# Side-chain replacements in a minibinder against CsoR

How can a small protein cover greasy side chains when charged ones lie right beside them? That is the problem posed by this largely helical site on CsoR, a bacterial copper-sensing transcriptional repressor. Burying hydrocarbon is generally favorable, while taking water away from a charge is costly unless a partner replaces it.

Target sequence: MPDDDHPHVAIVRRLKRAGGHLETIVEMIEKGRPCAQIAQQLQAVESAIESAKKALIHDHIGHSLEETLKASGPKGRAVLRDFRLVAKYL

Starting binder, 88 residues: GLVEIARIMVEYEHQPKKAIRLIIEQGKKDGYSMEDILVAILIFLIWVIGDMELAAEENGEMSDEEGARLAEAKRMKRHTIRLLRRLQ

The two are predicted to dock like this:
């Protein structure tokens, strides 16, 4: 089902970029860069990961509602149980 | 059942207080526990908040009215979480 505009493709790309940014931060620490600069960069990575997580969970909830309305996915308590697990991370 | 609750979530996405009231009424009618009803409310609020935040990221801005709606939804989410913790 994925295509170039699929939300998971964009989420993956965002996470890969954050991973590369994190590797750069590791180098900054190894080179003895100032703590304030490193902290600022780490905050940017945290924000990027948080945004990706929110997008992933939002997409999951949307698909679950769509499947429920089509009567094609898990039913009843299974859906609520899944929702409880996912909500834990937000 | 859950189909009716999902329909409420979609139809009343922009009226969260009304949606929450309707979710509670439907859940009680269907015999769901208060814990399950609160989980449904929490998921609805997470979805509404996510939709507003993702739209703001895409548009690059949020009006005062949009910000107030987001803050209200976040307050309701915190309250719902507090209630769930009391049941556990």
């Amino acid at each position: 089902m994925p295509d170039d505009d699929h939300p998971h493709v964009a989420i993956v790309r965002r996470l890969k970029r954050a991973g590369g940014h994190l590797e750069t931060i590791v180098e900054m620490i190894e080179k003895g860069r100032p703590c304030a600069q490193i902290a600022q960069q780490l905050q940017a990575v945290e924000s990027a990961i948080e945004s990706a997580k929110k997008a992933l969970i939002h997409d999951h909830i949307g698909h679950s509602l769509e499947e429920t309305l089509k009567a094609s996915g898990p039913k009843g308590r299974a859906v609520l149980r899944d929702f409880r697990l996912v909500a834990k991370y937000l | 059942g859950l189909v009716e609750i999902a329909r409420i979530m979609v139809e009343y996405e922009h009226q969260p207080k009304k949606a929450i009231r309707l979710i509670i009424e439907q859940g009680k009618k269907d015999g769901y526990s208060m814990e399950d009803i609160l989980v449904a409310i929490l998921i609805f609020l997470i979805w509404v908040i996510g939709d507003m935040e993702l739209a703001a990221e895409e548009n690059g801005e949020m009006s005062d009215e949009e910000g107030a709606r987001l803050a209200e939804a976040k307050r309701m989410k915190r309250h719902t979480i507090r209630l769930l913790r009391r049941l556990q």

All structures and outcomes here come from computation, and none has been measured. Each mutant is compared with the parent, the best design up to that point, and its replacements are carried forward only where stated.

## M9R

Met9, in binder helix 1, rests against target Leu65. What happens when arginine takes its place?

Prediction: A large loss, with no reliable bound arrangement. The likely cause is a charge placed against a hydrophobic side chain.

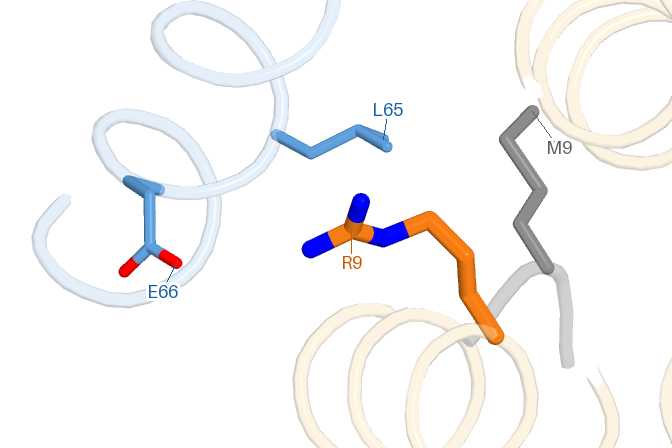
M9R, with the old side chain in gray, the new one in orange, and target Leu65 and Glu66 in blue. The close-ups each come from a single predicted structure, whose polar contacts are dashed; some don't hold up in repeat predictions, and the text doesn't count them.

## W47S and G50H

In binder helix 3, Trp47 covers target His58, Ile61 and Leu65, while Gly50 grazes that histidine. How do serine and histidine compare?

Prediction: The pair is predicted to destabilize the complex greatly, leaving its geometry uncertain. Losing the broad ring, crowding the space beside glycine, or both could be responsible.

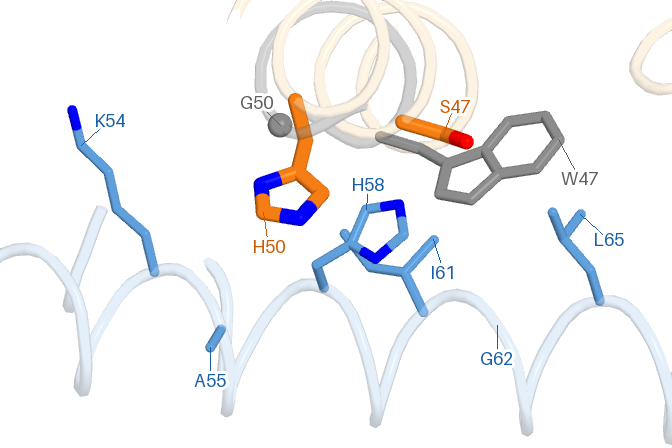
W47S and G50H near target His58, Ile61 and Leu65.

## D36A and E57L

Binder Asp36 touches target Leu80 and forms a salt bridge with target Arg84. Further along helix 3, Glu57 hydrogen-bonds to target Ser51. What if both acids become nonpolar?

Prediction: The predicted effect is strongly negative. No dependable complex emerges, perhaps because two polar links disappear together.

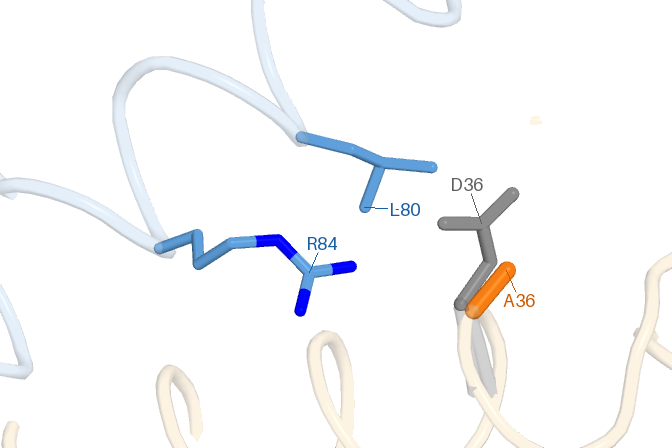
D36A, overlaid on the parent's pose, with target Leu80 and Arg84.

## R7I

Arg7, in binder helix 1, only brushes target Leu69. What does isoleucine do here?

Prediction: It is predicted to weaken binding. The binder's placement becomes uncertain, which so marginal a contact does not explain.

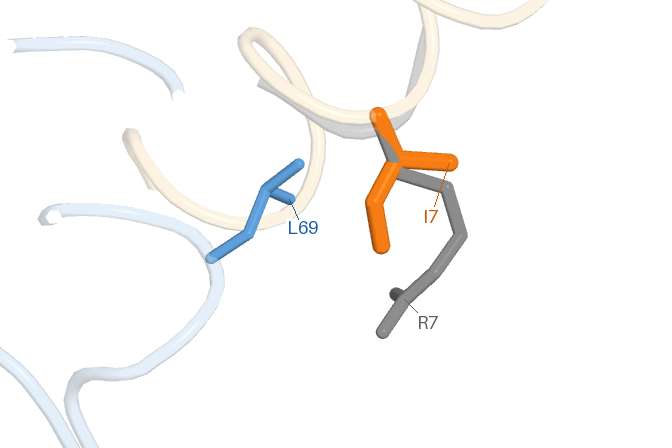
R7I beside target Leu69.

## A6Q and D51K

Binder Ala6 in helix 1 sits against target Thr68 and Leu69, and binder Asp51 in helix 3 just reaches target His58. How do two longer side chains fare?

Prediction: A large loss follows, without a trustworthy pose. Glutamine may overfill a close contact, though lysine could also contribute.

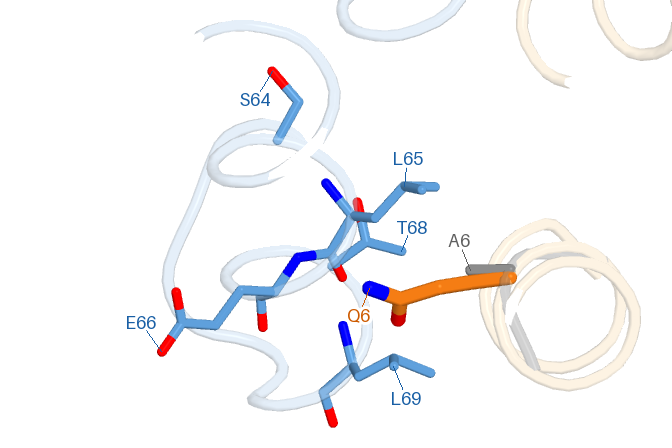
A6Q, overlaid on the parent's pose, near target Leu65, Thr68 and Leu69.

## D36L and L42F

In binder helix 3, Asp36 meets target Leu80 and Arg84, and Leu42 meets target Ala87. What follows from leucine and phenylalanine?

Prediction: These replacements are predicted to weaken binding sharply, and the binder finds no clear position. A missing salt bridge and an oversized ring are both plausible causes.

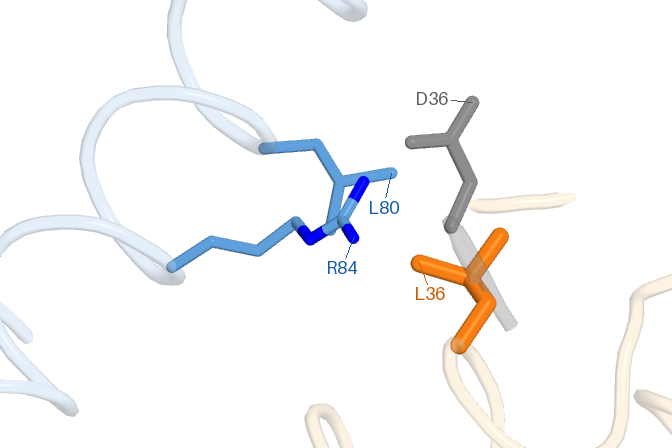
D36L with target Leu80 and Arg84.

## V39E and Q88D

Val39, in binder helix 3, leans on target Arg84, which the binder's last residue, Gln88, scarcely reaches. What if both become acidic?

Prediction: The effect is strongly negative, with no convincing bound structure. Despite the nearby arginine, partly burying glutamate may cost too much, although aspartate's share is unknown.

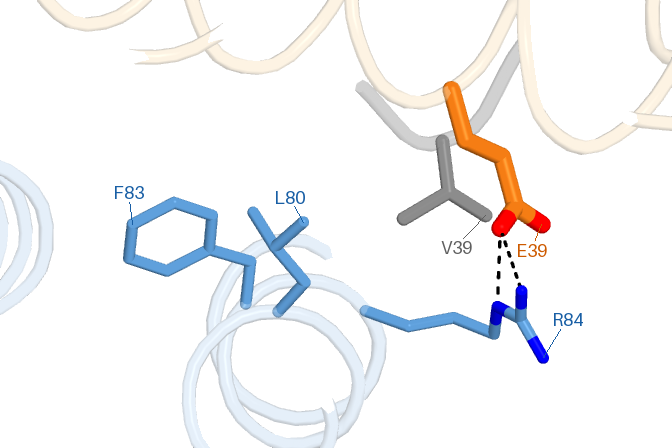
V39E among target Leu80, Phe83 and Arg84.

## A40L and D51S

Ala40 and Asp51 of binder helix 3 make only glancing contact with target Leu80 and His58, respectively. What do leucine and serine change?

Prediction: A large gain, and this mutant becomes the parent. Binder Leu40 nestles against target Leu80 and Phe83, while binder Ser51 hydrogen-bonds with target His58. Elsewhere, binder Trp47 reaches target Gly62, and binder Glu57 forms a salt bridge with target Arg14. Filling a hydrophobic gap and partnering the histidine may both help, but their contributions cannot be separated.

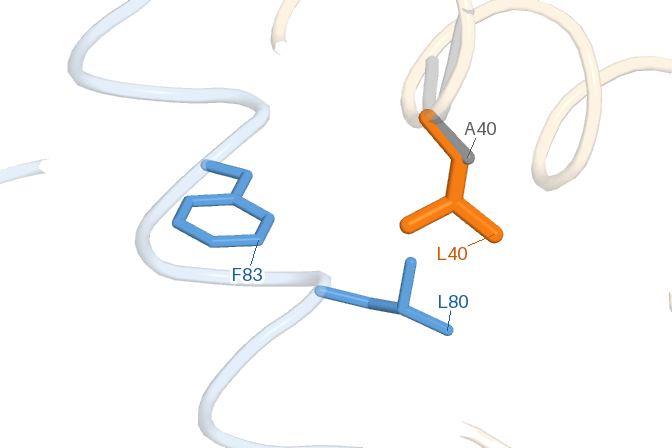
A40L with target Leu80 and Phe83.

## Y32M

Tyr32, in a binder loop, lies against target Leu80. How does methionine compare?

Prediction: The effect is about neutral, so the parent stays. Methionine only skims the leucine, suggesting that close packing from this loop matters little.

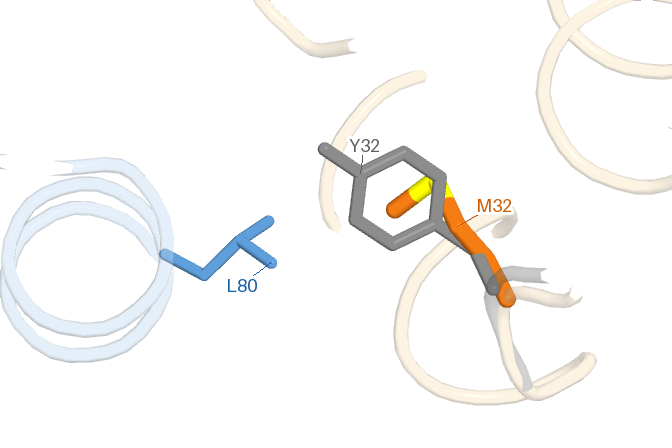
Y32M beside target Leu80.

## E53F

Glu53, in binder helix 3, forms a salt bridge with target Lys54. What if it becomes phenylalanine?

Prediction: The replacement is predicted to destabilize the complex greatly. The ring finds no lasting partner, binder Ile46 leaves target Ala87, and binder Lys77 loses its hydrogen bond to target Leu90. The charge pair probably helps align the wider interface.

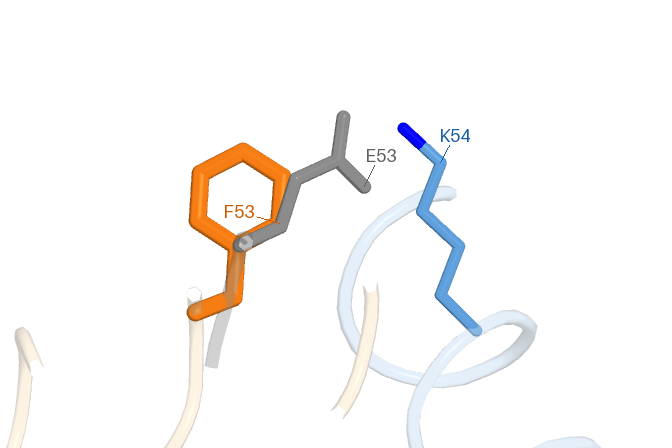
E53F beside target Lys54.

## L2V and E35R

Leu2, in binder helix 1, contacts target Thr68 and Val79. Glu35, in binder helix 3, pairs with target Arg84. How do valine and arginine fare?

Prediction: Together they give a loss. Valine touches target Gly76 and Val79, while arginine puts a positive charge near target Arg84. Binder Ile46, Glu53 and Lys77 lose their respective links to target Ala87, Lys54 and Leu90. Repulsion may shift the binder, though the shorter valine could also matter.

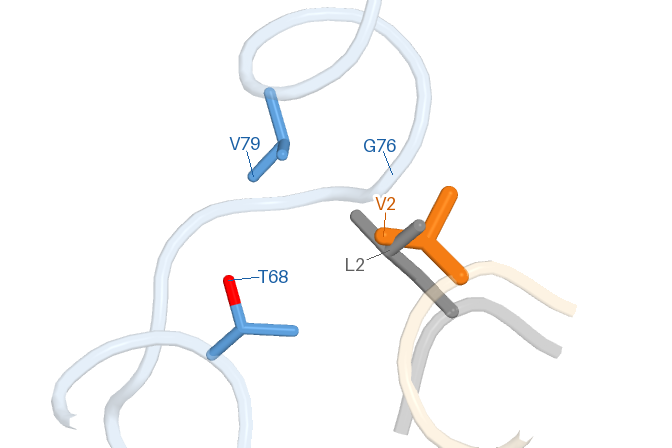
L2V with target Thr68, Gly76 and Val79.

## V39T

In the parent, binder Val39 contacts target Phe83 and Arg84. What does threonine do?

Prediction: Essentially nothing changes, and valine stays. Threonine keeps both contacts, probably because it is uncharged and shares valine's branched shape.

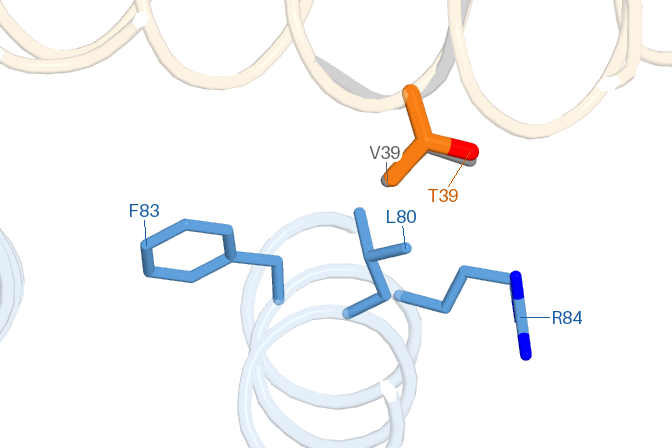
V39T among target Leu80, Phe83 and Arg84.

## I81K

Ile81, in binder helix 4, has no persistent contact with the target. What happens with lysine?

Prediction: It is predicted to strengthen binding, and this mutant becomes the parent. Binder Lys81 hydrogen-bonds to the backbone of Leu90, the target's last residue. Its long, amine-tipped chain apparently supplies a donor that isoleucine cannot offer.

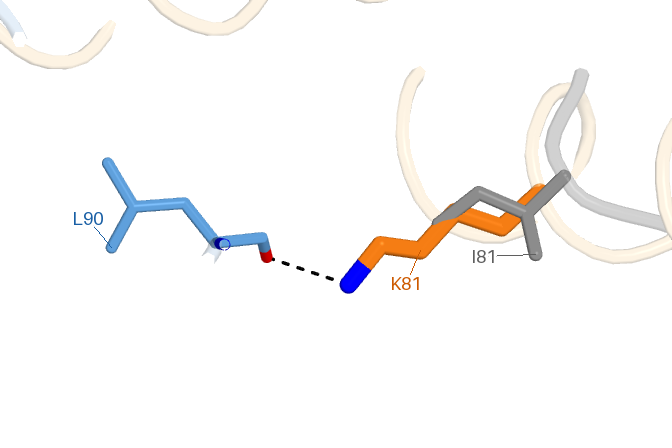
I81K beside target Leu90.

## A6Y

Binder Ala6 faces target Thr68 and Leu69. What if its methyl group gives way to tyrosine's ring?

Prediction: A large loss results. Tyrosine contacts target Leu65 and Leu69, and binder Trp47 gains a backbone hydrogen bond with target His58. However, binder Leu40 and Ile43 part from target Phe83 and Ala87, respectively. The ring may act as a wedge that disturbs packing along helix 3.

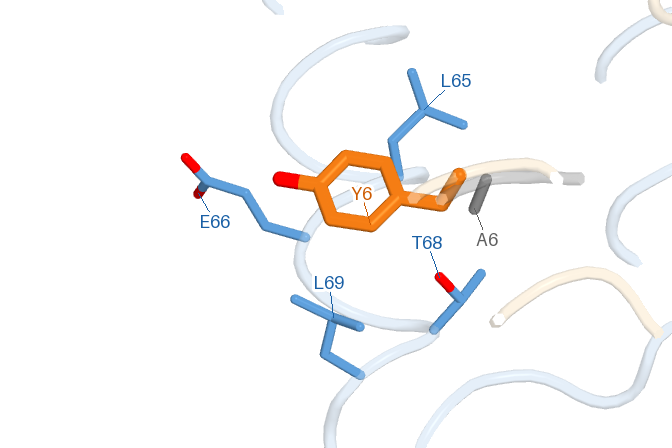
A6Y near target Leu65, Thr68 and Leu69.

## W47Y and E57D

Binder Trp47 lies over target His58, Ile61 and Gly62, while binder Glu57 pairs with target Arg14. How do a smaller ring and a shorter acid compare?

Prediction: Predicted binding is about the same, and the parent is retained. Tyrosine keeps those ring contacts, but aspartate has no regular partner. Either aromatic seems adequate, and this salt bridge may be dispensable.

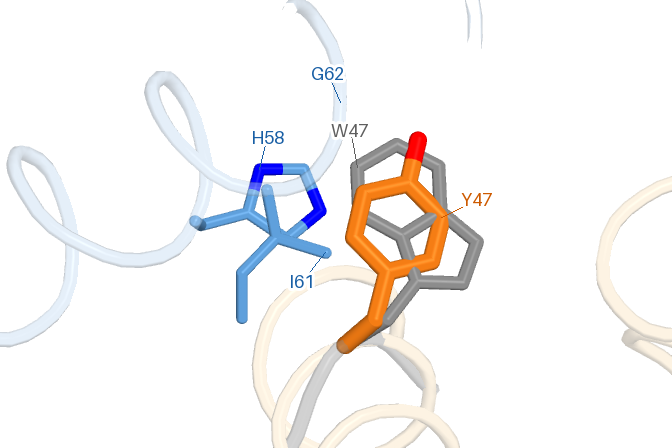
W47Y with target His58, Ile61 and Gly62.

## A6V and K77A

Binder Ala6 touches target Thr68 and Leu69, and Lys77 in binder helix 4 hydrogen-bonds to the backbone of target Leu90. What do valine and alanine bring?

Prediction: The predicted effect is negative. Valine adds contact with target Leu65, which now meets binder Trp47 instead of Met9. Binder Ala77 has no stable contact, and binder Ile43 leaves target Ala87. The lost hydrogen bond, added bulk at position 6, or both may be responsible.

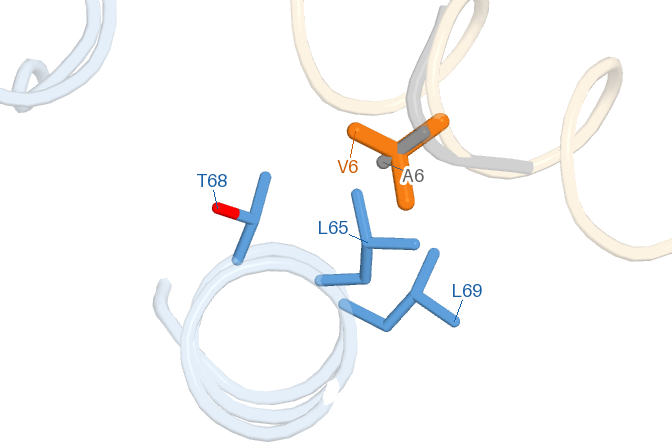
A6V among target Leu65, Thr68 and Leu69.

## M9L

Binder Met9 contacts target Leu65. How does leucine fare in its place?

Prediction: There is no appreciable change, so methionine stays. Leucine preserves the contact, although binder Leu40 and Ile43 slip from target Phe83 and Ala87. Set beside M9R, this suggests that hydrophobic character matters more here than exact shape.

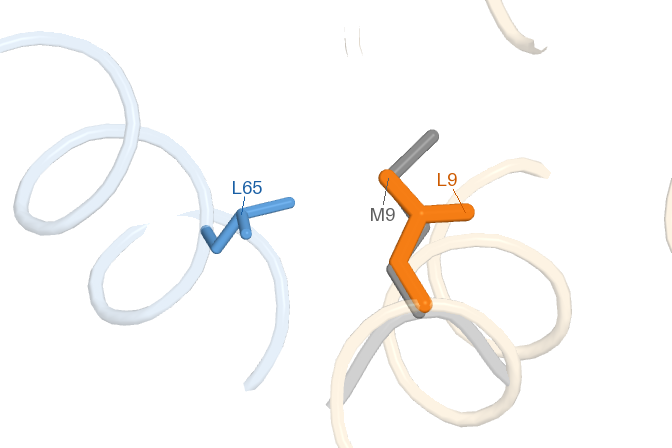
M9L beside target Leu65.

## L40N and E57G

Binder Leu40 fits against target Leu80 and Phe83, and binder Glu57 pairs with target Arg14. What follows from asparagine and glycine?

Prediction: They are predicted to destabilize the complex. Asparagine hardly reaches the two hydrophobic residues and glycine has no partner, though binder Trp47 gains target Leu65. Poorer packing is a plausible cause, and glycine may also loosen the helix.

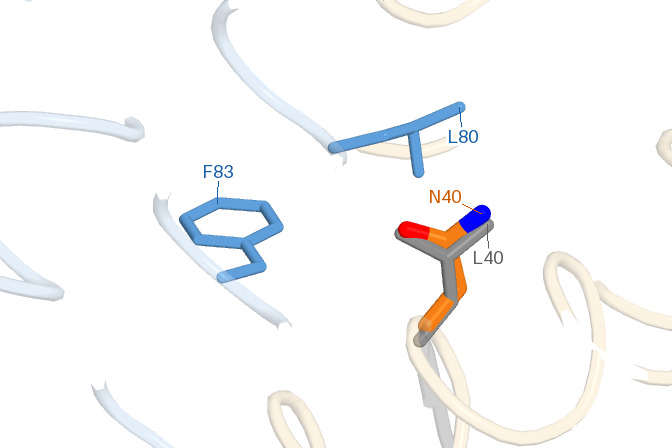
L40N with target Leu80 and Phe83.

## W47T and E53W

Binder Trp47 covers target His58, Ile61 and Gly62, while binder Glu53 pairs with target Lys54. What if they become threonine and tryptophan?

Prediction: The mutant shows a large predicted loss. Threonine only grazes target His58, Ile61 and Leu65, and the new tryptophan rests on target Ala55. Binder Lys77 gains packing against target Leu90, but binder Ala6, Leu40 and Ile43 each give up a contact. The new ring probably cannot make up for removing both the old ring and the salt bridge.

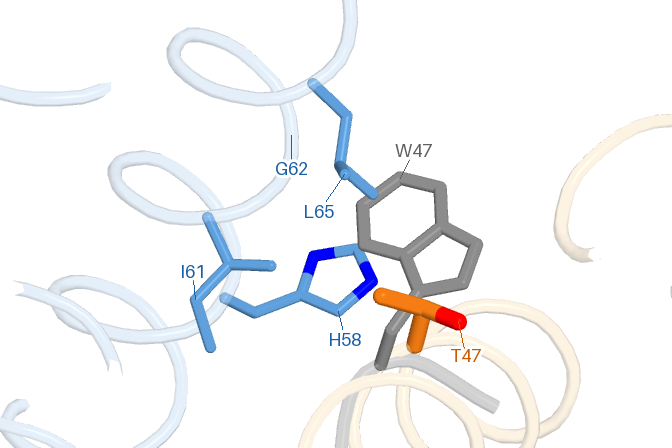
W47T near target His58, Ile61, Gly62 and Leu65.

## Which design ranks highest?

The best design carries A40L, D51S and I81K, and its predicted binding is far better than that of the starting binder. Its interface is modelled with confidence.

Final sequence: GLVEIARIMVEYEHQPKKAIRLIIEQGKKDGYSMEDILVLILIFLIWVIGSMELAAEENGEMSDEEGARLAEAKRMKRHTKRLLRRLQ

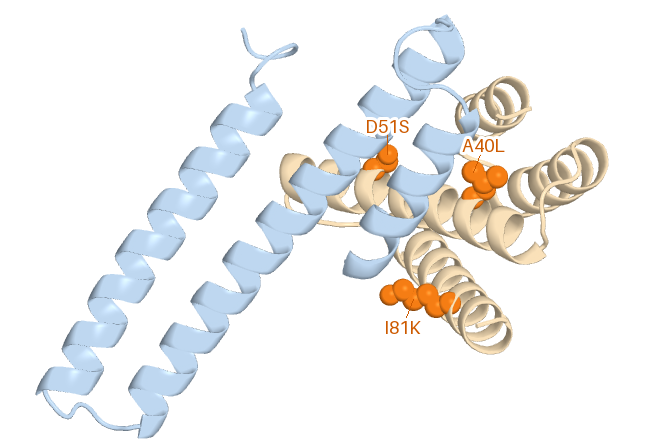
The whole complex, with the target in pale blue, the binder in pale orange, and the A40L, D51S and I81K side chains as orange spheres.

## What does this target want from a binder?

The predictions favor a hydrophobic face on binder helix 3. Leu40 covers target Leu80 and Phe83, while binder Ile43 and Ile46, neither varied here, meet target Ile61 and Ala87. Binder position 47 appears to suit tryptophan or tyrosine, and position 39 valine or threonine. On helix 1, the preference is for alanine at 6 and methionine or leucine at 9.

Around that face, the favored design places binder Glu35 and Asp36 at target Arg84, binder Glu53 at target Lys54, and binder Ser51 at target His58. Binder Lys77 and Lys81 reach the backbone of target Leu90. Among these polar positions, only 53 and 81 have support from single replacements.

The predictions argue against bulk at binder position 6, arginine at 9, isoleucine at 7 and an aromatic ring at 53. With less certainty, since the evidence comes from paired replacements, they also disfavor a positive charge at 35, a nonpolar residue at 36, an acid at 39 and small polar side chains at 40 or 47.